# Substitutions in a minibinder against UDP-glucose 4-epimerase

The target was UDP-glucose 4-epimerase from Paraburkholderia.

Target sequence: MTLKGTVDSDTWIVEAVTSPAPQGGFSCHIAIRQRAPEQAVCHAFDHHRTFVTETAAMLDGLREGMLWIDLMNRHAFHVQR

Starting binder sequence: NKYKGFSLEKFLKVVEKGYLENSDEEFFKIIEKYLKKYGLLRIVLMINPFKAVVKYLKEKGYSKEEIAKELKNGFKNLIEAFLQ

In silico complex, binder last:
């Protein structure tokens, strides 16, 4: 059983899919894709925390994915000389 | 200036009361307008995930009161993490 959440923007898509954790509670898998031109997965990871509810896991997974995008956007114009 | 005048405590009261007193559709319109008023555009992007939460919890048999509490907790944790 899973809860799935998605955040769409003009440039990226973040998806979080929950799963039960082996020790109890819930975790999620986060995938980030470029919206264009290919929608290829750019980054994916499992959440390092577990949560009491699927809702908490999904929402925090999406937050983590959005933070990753913020970090990448801050470095998007970094140019090696 | 974004975030100026924003109170998390006031917002969370609006979330809980707004959900209890309105249809889902009206509730999310209220929340979107509130968040946009204070420039919390990163949180506006999370409205669709919150719609998925409501749908999911209804399918699981949660009461309106239980869903309102889940929405309040979800917005609280999310906003605290983003605003630091």
């Amino acid at each position: 059983m899973t809860l799935k959440g998605t955040v769409d923007s003009d440039t990226w898509i973040v998806e979080a899919v929950t799963s039960p954790a082996p020790q109890g509670g819930f975790s999620c898998h986060i995938a980030i894709r470029q919206r264009a031109p290919e929608q290829a997965v750019c980054h994916a990871f499992d959440h390092h925390r577990t949560f009491v509810t699927e809702t908490a896991a999904m929402l925090d997974g999406l937050r983590e994915g959005m933070l990753w995008i913020d970090l990448m956007n801050r470095h998007a114009f970094h140019v090696q000389r | 200036n974004k975030y100026k005048g924003f109170s998390l405590e006031k917002f969370l009261k609006v979330v809980e009361k707004g959900y209890l007193e309105n249809s889902d559709e009206e509730f999310f319109k209220i929340i979107e307008k509130y968040l946009k008023k204070y420039g919390l555009l990163r949180i506006v992007l999370m409205i669709n995930p919150f719609k998925a939460v409501v749908k999911y919890l209804k399918e699981k048999g949660y009461s309106k009161e239980e869903i309102a509490k889940e929405l309040k907790n979800g917005f609280k944790n999310l906003i605290e993490a983003f605003l630091q």

All structures were computed, and the changes in binding estimated from them have not been tested by experiment.

## Step 1: Met46 to Tyr

Replacing binder Met46 with Tyr sent computed binding sharply down. From the binder's third helix, methionine had rested against target Leu59, Leu62 and Met66, whereas the variant had no reliable modelled position on the target. In this sequence, a rigid ring may have fitted the hydrophobic patch less readily than a flexible chain. The starting design remained the baseline.

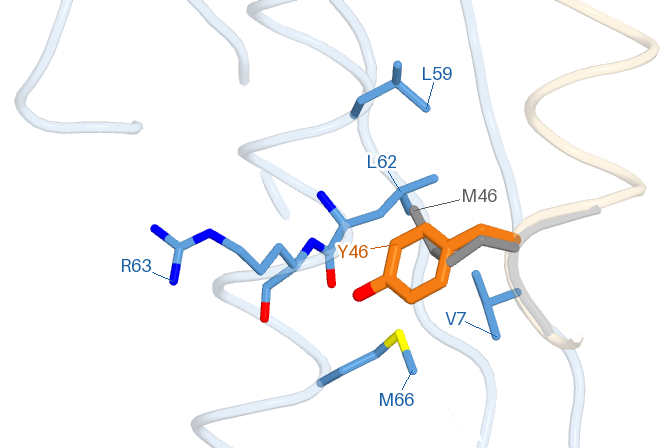
Met46 to Tyr overlaid on the earlier pose near target Leu59, Leu62 and Met66, with the old side chain gray, the new one orange and target residues blue. In every panel, a dashed line is a polar contact in that particular model; the description keeps to bonds found in a majority of the models.

## Step 2: Pro49 to Leu

The substitution of Pro49 to Leu was predicted to be strongly deleterious and was discarded. This third-helix proline had nestled against target Val7, Met58 and Leu62. Leucine would suit such nonpolar neighbours chemically, so the lack of a convincing complex suggested that it was too large for the space.

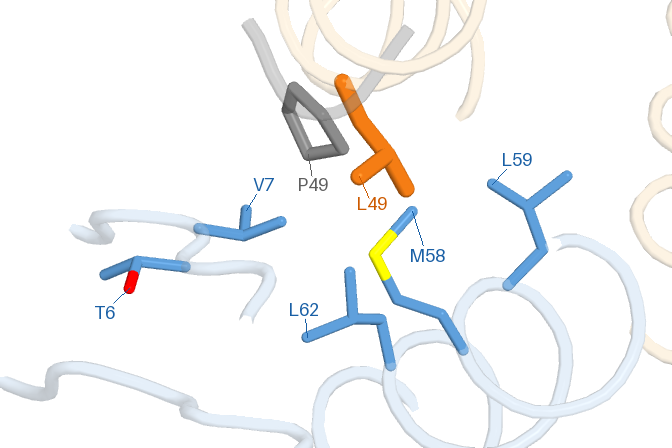
Pro49 to Leu beside target Val7, Met58 and Leu62.

## Step 3: Arg42 to Ala and Glu70 to Arg

Predicted affinity fell steeply when Arg42 to Ala was combined with Glu70 to Arg. Binder Arg42 had formed a salt bridge with target Asp70, while binder Glu70, in the fourth helix, had only grazed target Thr53. Losing the charge pair was a plausible cause, but the variant's placement was uncertain and the two effects could not be separated. Neither substitution was kept.

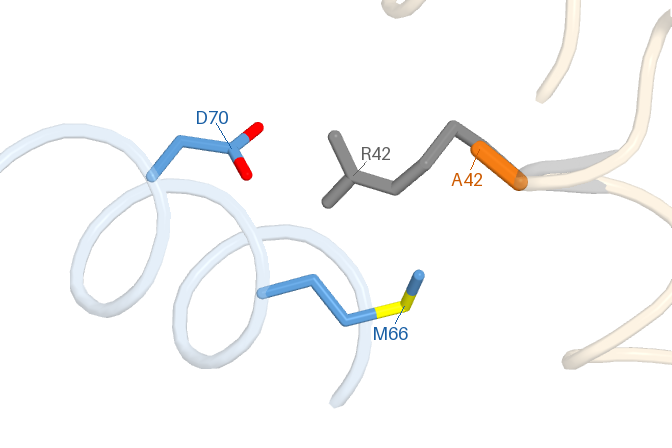
Arg42 to Ala superimposed on the earlier pose, with target Met66 and Asp70.

## Step 4: Val53 to Ile, Asn77 to Asp and Phe82 to His

Together, Val53 to Ile, Asn77 to Asp and Phe82 to His were predicted to be very harmful, and the baseline stood. Binder Val53 had contacted target Thr55 and Leu59. In the binder's fourth helix, Phe82 had lain against target Arg63 and Met66, and Asn77 had no consistent partner. The smaller, more polar histidine might have weakened packing, although no dependable structure emerged to single out a cause.

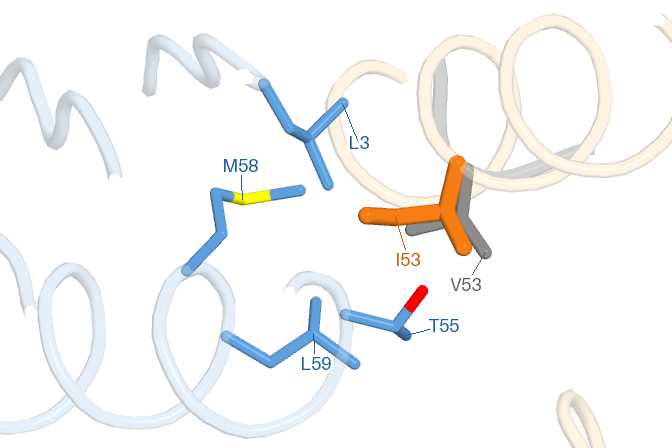
Val53 to Ile overlaid on the earlier pose near target Thr55, Met58 and Leu59.

## Step 5: Pro49 to Lys

With Pro49 changed to Lys, computed binding dropped far below the baseline, and proline was retained. No trustworthy arrangement replaced its contacts with target Val7, Met58 and Leu62. Like leucine, lysine probably needed more room than the site offered, with the added cost of burying a charge among nonpolar side chains.

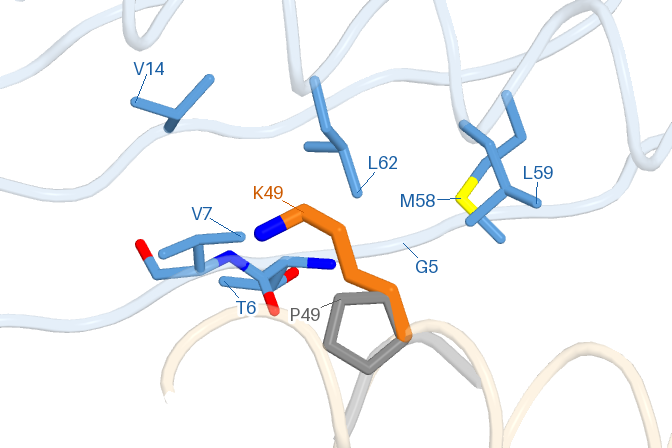
Pro49 to Lys placed on the earlier pose among target Val7, Met58 and Leu62.

## Step 6: Tyr56 to Leu and Leu57 to Ala

Pairing Tyr56 to Leu with Leu57 to Ala caused a large fall in predicted affinity, so both were dropped. Binder Tyr56, in the third helix, had packed against target Met1, Leu3 and Glu54 and hydrogen-bonded to that glutamate, whereas binder Leu57 had scarcely reached target Thr55. The variant could not be placed with confidence. Leucine lacks both the broad ring and the hydroxyl, making the loss of tyrosine the likelier explanation.

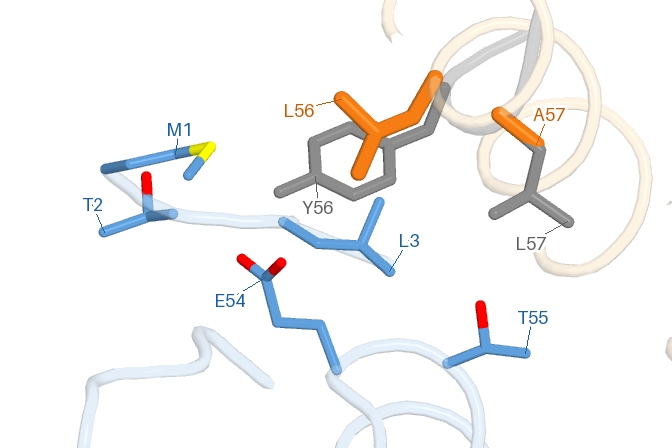
Tyr56 to Leu and Leu57 to Ala overlaid on the earlier pose, with target Met1, Leu3, Glu54 and Thr55.

## Step 7: Leu78 to Arg

Leu78 to Arg, in the binder's fourth helix, was predicted to be highly deleterious and was not adopted. Leucine had leaned on target Arg63, whose side chain offers a hydrocarbon stretch as well as a charge. A second arginine there may have introduced repulsion, although the modelled complex was too uncertain to show it.

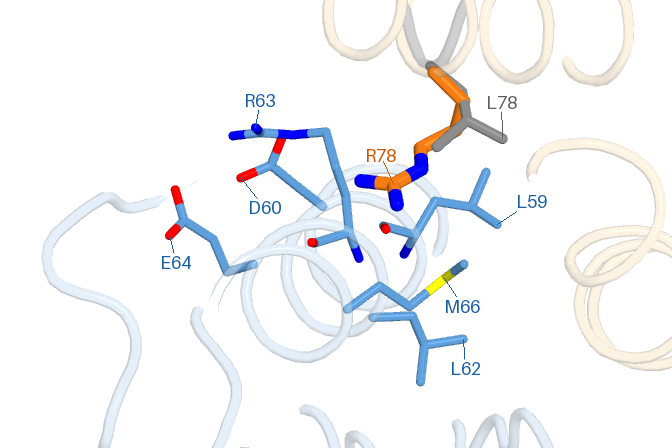
Leu78 to Arg superimposed on the earlier pose near target Leu59, Asp60 and Arg63.

## Step 8: Val53 to Phe, Tyr56 to Arg and Phe82 to His

Computed binding went down substantially with Val53 to Phe, Tyr56 to Arg and Phe82 to His, leaving the baseline unchanged. The set put a bulky ring where valine had met target Thr55 and Leu59, removed the tyrosine bonded to target Glu54, and altered the ring beside target Arg63 and Met66. With these sites disturbed at once and no credible pose, responsibility could not be assigned.

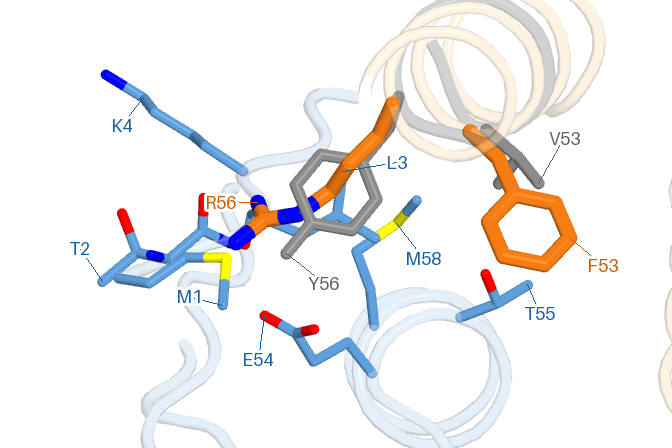
Tyr56 to Arg and Val53 to Phe overlaid on the earlier pose, with target Leu3, Glu54, Thr55 and Met58.

## Step 9: Leu45 to Ile and Glu70 to Lys

A variant carrying Leu45 to Ile and Glu70 to Lys showed a steep fall in predicted affinity and was set aside. Binder Leu45 had contacted target Trp12 and Met66, while binder Glu70 had been peripheral. Isoleucine branches closer to the backbone and could have disturbed the third helix's packing, but without a well-defined complex the charge reversal remained a possible cause too.

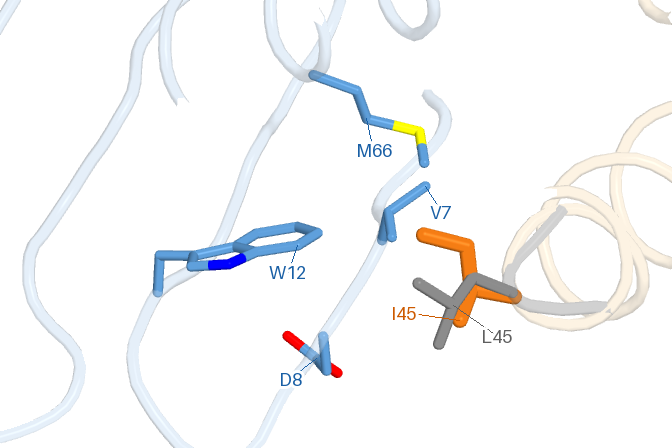
Leu45 to Ile placed on the earlier pose beside target Trp12 and Met66.

## Step 10: Phe82 to Tyr

The substitution of Phe82 to Tyr was predicted to be beneficial and entered the baseline. Tyrosine preserved the packing against target Arg63, but both this position and binder Met46 lost their packing with target Met66. A hydroxyl may suit the polar surroundings of an arginine, though the contacts themselves did not explain the gain.

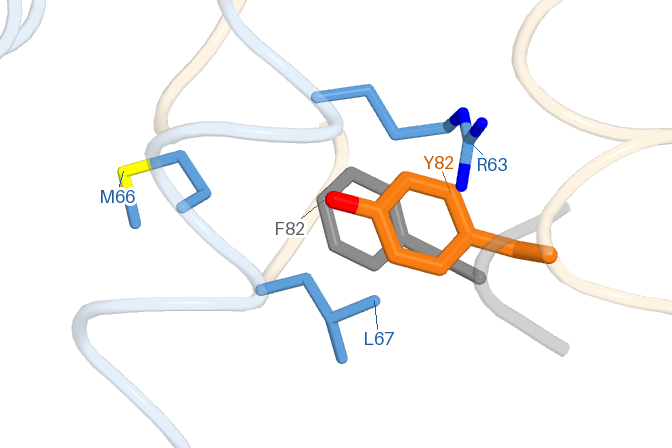
Phe82 to Tyr beside target Arg63, Met66 and Leu67.

## Step 11: Leu45 to Trp, Asn48 to Arg and Phe50 to Ile

Introducing Leu45 to Trp, Asn48 to Arg and Phe50 to Ile into the third helix drove computed binding far down, and none was retained. In the baseline, binder Leu45 had met target Met66, binder Phe50 had covered target Leu59, and binder Asn48 had just brushed target Thr6. The variant found no reliable pose. Crowding by tryptophan or loss of the phenylalanine's flat surface could have contributed.

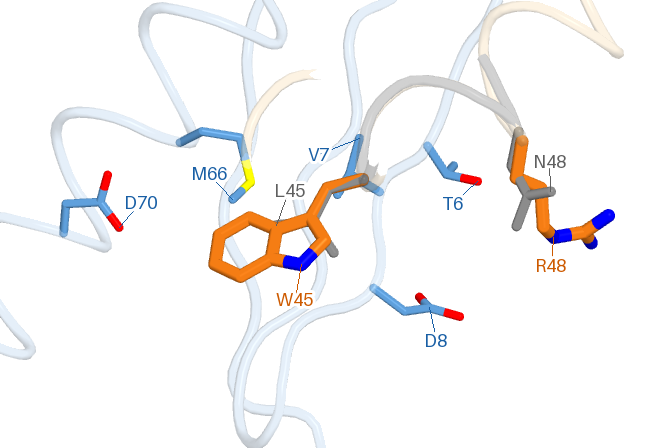
Asn48 to Arg and Leu45 to Trp overlaid on the earlier pose near target Thr6, Asp8 and Met66.

## Step 12: Lys10 to Glu and Met46 to Tyr

Lys10 to Glu with Met46 to Tyr was predicted to be severely harmful, and the pair was rejected. Binder Lys10, in the first helix, had made no lasting contact with the target, while binder Met46 had packed against target Leu59 and Leu62. The unresolved complex echoed step 1, suggesting that tyrosine was again poorly accommodated among these neighbours.

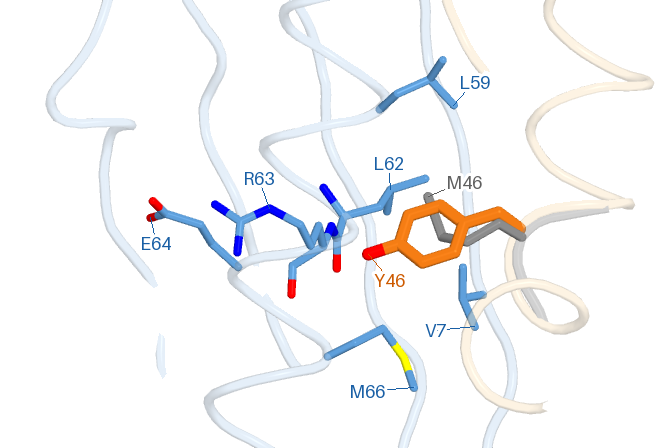
Met46 to Tyr superimposed on the earlier pose, with target Val7, Leu59 and Leu62.

## Step 13: Pro49 to Ala, Val53 to Ile and Leu57 to His

Predicted affinity rose with Pro49 to Ala, Val53 to Ile and Leu57 to His, and all three were carried forward. Alanine kept only target Met58 from among proline's partners. Binder Val53 had packed against just Thr55 of the target in the baseline, whereas isoleucine also reached Met58 and Leu59. Histidine, like the leucine before it, only skimmed target Thr55, which gained a hydrogen bond from binder Glu70.

A small, helix-favoring alanine may have let the third helix settle while isoleucine filled the adjacent space, but no single substitution could be credited. Ile53 had also appeared in step 4, so that loss had not ruled it out.

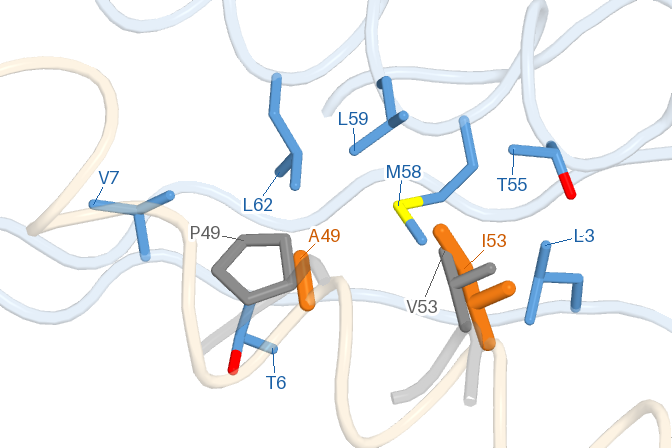
Pro49 to Ala and Val53 to Ile with target Thr55, Met58, Leu59 and Leu62.

## Step 14: Met46 to Tyr and Ala52 to Ser

Computed binding went up when Met46 to Tyr accompanied Ala52 to Ser, making this variant the baseline. Methionine had contacted target Leu59, Leu62 and Met66 in the preceding model, while tyrosine lay against target Val7 and Leu62. Serine kept alanine's faint contact with target Leu3 and Lys4 and also brushed Gly5. Binder Leu78 ceased packing against target Arg63.

The contrast with steps 1 and 12 suggested that tyrosine depended on its context. The substitutions of step 13, including Ala49 one helical turn away, may have made room for the ring, although a contribution from Ser52 could not be excluded.

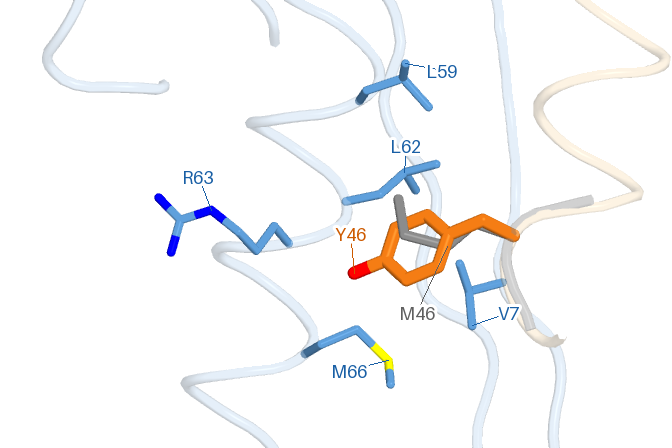
Met46 to Tyr among target Val7, Leu59, Leu62 and Met66.

## Step 15: Ala49 to Val

Changing Ala49 to Val was predicted to be harmful, so alanine stayed. Valine retained the contact with target Met58 and added one with Leu62, showing that extra packing need not raise predicted affinity. As with leucine and lysine at this position, its bulk may have kept the helix from seating closely.

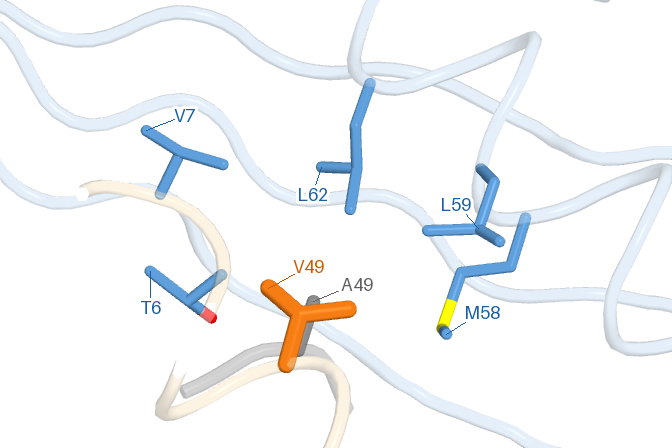
Ala49 to Val beside target Met58 and Leu62.

## Step 16: Arg42 to Glu, Gly74 to Ser and Tyr82 to Phe

Under Arg42 to Glu, Gly74 to Ser and Tyr82 to Phe, predicted affinity fell, and the baseline was kept. Glutamate lost arginine's packing with target Met66 and its salt bridge to target Asp70, while phenylalanine no longer held target Arg63. Serine, like glycine, hardly touched target Thr55 and Leu59.

Elsewhere, binder Tyr46 reached target Arg63, binder Ser52 hydrogen-bonded to the backbone of target Lys4, and binder Glu70 packed against target Thr55. These gains apparently did not offset the losses at binder positions 42 and 82, a reading consistent with steps 3 and 10.

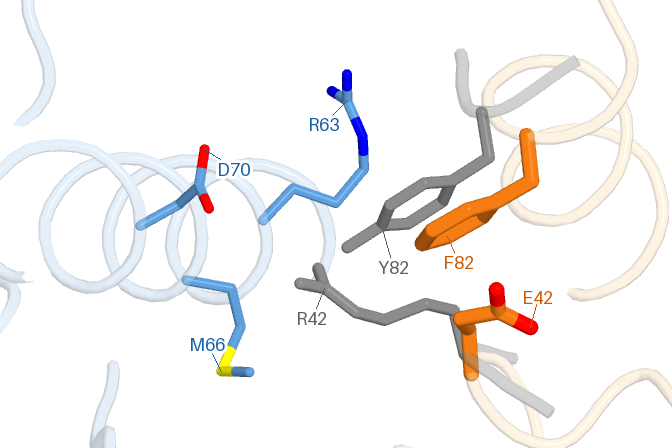
Tyr82 to Phe and Arg42 to Glu with target Arg63, Met66 and Asp70.

## The resulting design and the target's preferences

The best design came from step 14, with a confidently modelled interface and computed binding far above that of the start. It carried Met46 to Tyr, Pro49 to Ala, Ala52 to Ser, Val53 to Ile, Leu57 to His and Phe82 to Tyr.

Final binder sequence: NKYKGFSLEKFLKVVEKGYLENSDEEFFKIIEKYLKKYGLLRIVLYINAFKSIVKYHKEKGYSKEEIAKELKNGFKNLIEAYLQ

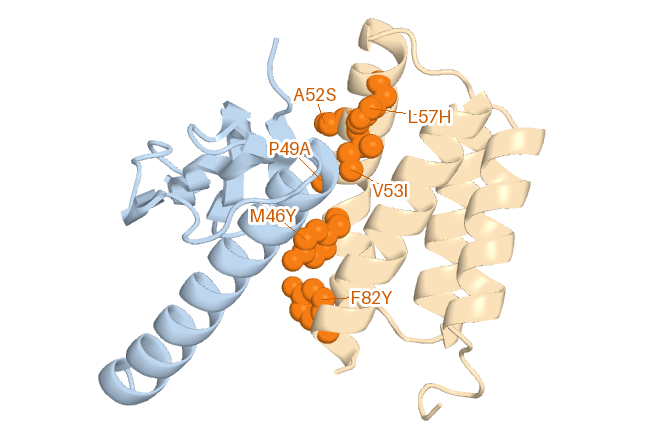
The whole final complex, with the target pale blue, the binder pale orange and side chains differing from the start shown as orange spheres.

The predictions favored a binder whose third helix covered the hydrophobic surface of target Val7, Met58, Leu59 and Leu62. The preferred combination placed a small alanine at binder position 49, aromatic rings at 46 and 50, and isoleucine at 53.

Around this core, the favored design combined packing with polar interactions. At one end, binder Tyr56, Glu59 and Lys60 lay against target Met1, with the tyrosine and lysine also bonding to target Glu54, and binder Glu70 hydrogen-bonded to target Thr55. At the other, binder Arg42 paired with target Asp70, and binder Tyr82, preferred over phenylalanine, rested against target Arg63.

The predictions disfavored larger side chains at binder position 49, arginine at 78, and Tyr46 within the otherwise original third helix. They also argued against replacing binder Arg42 or Tyr56, although that evidence came only from combined substitutions.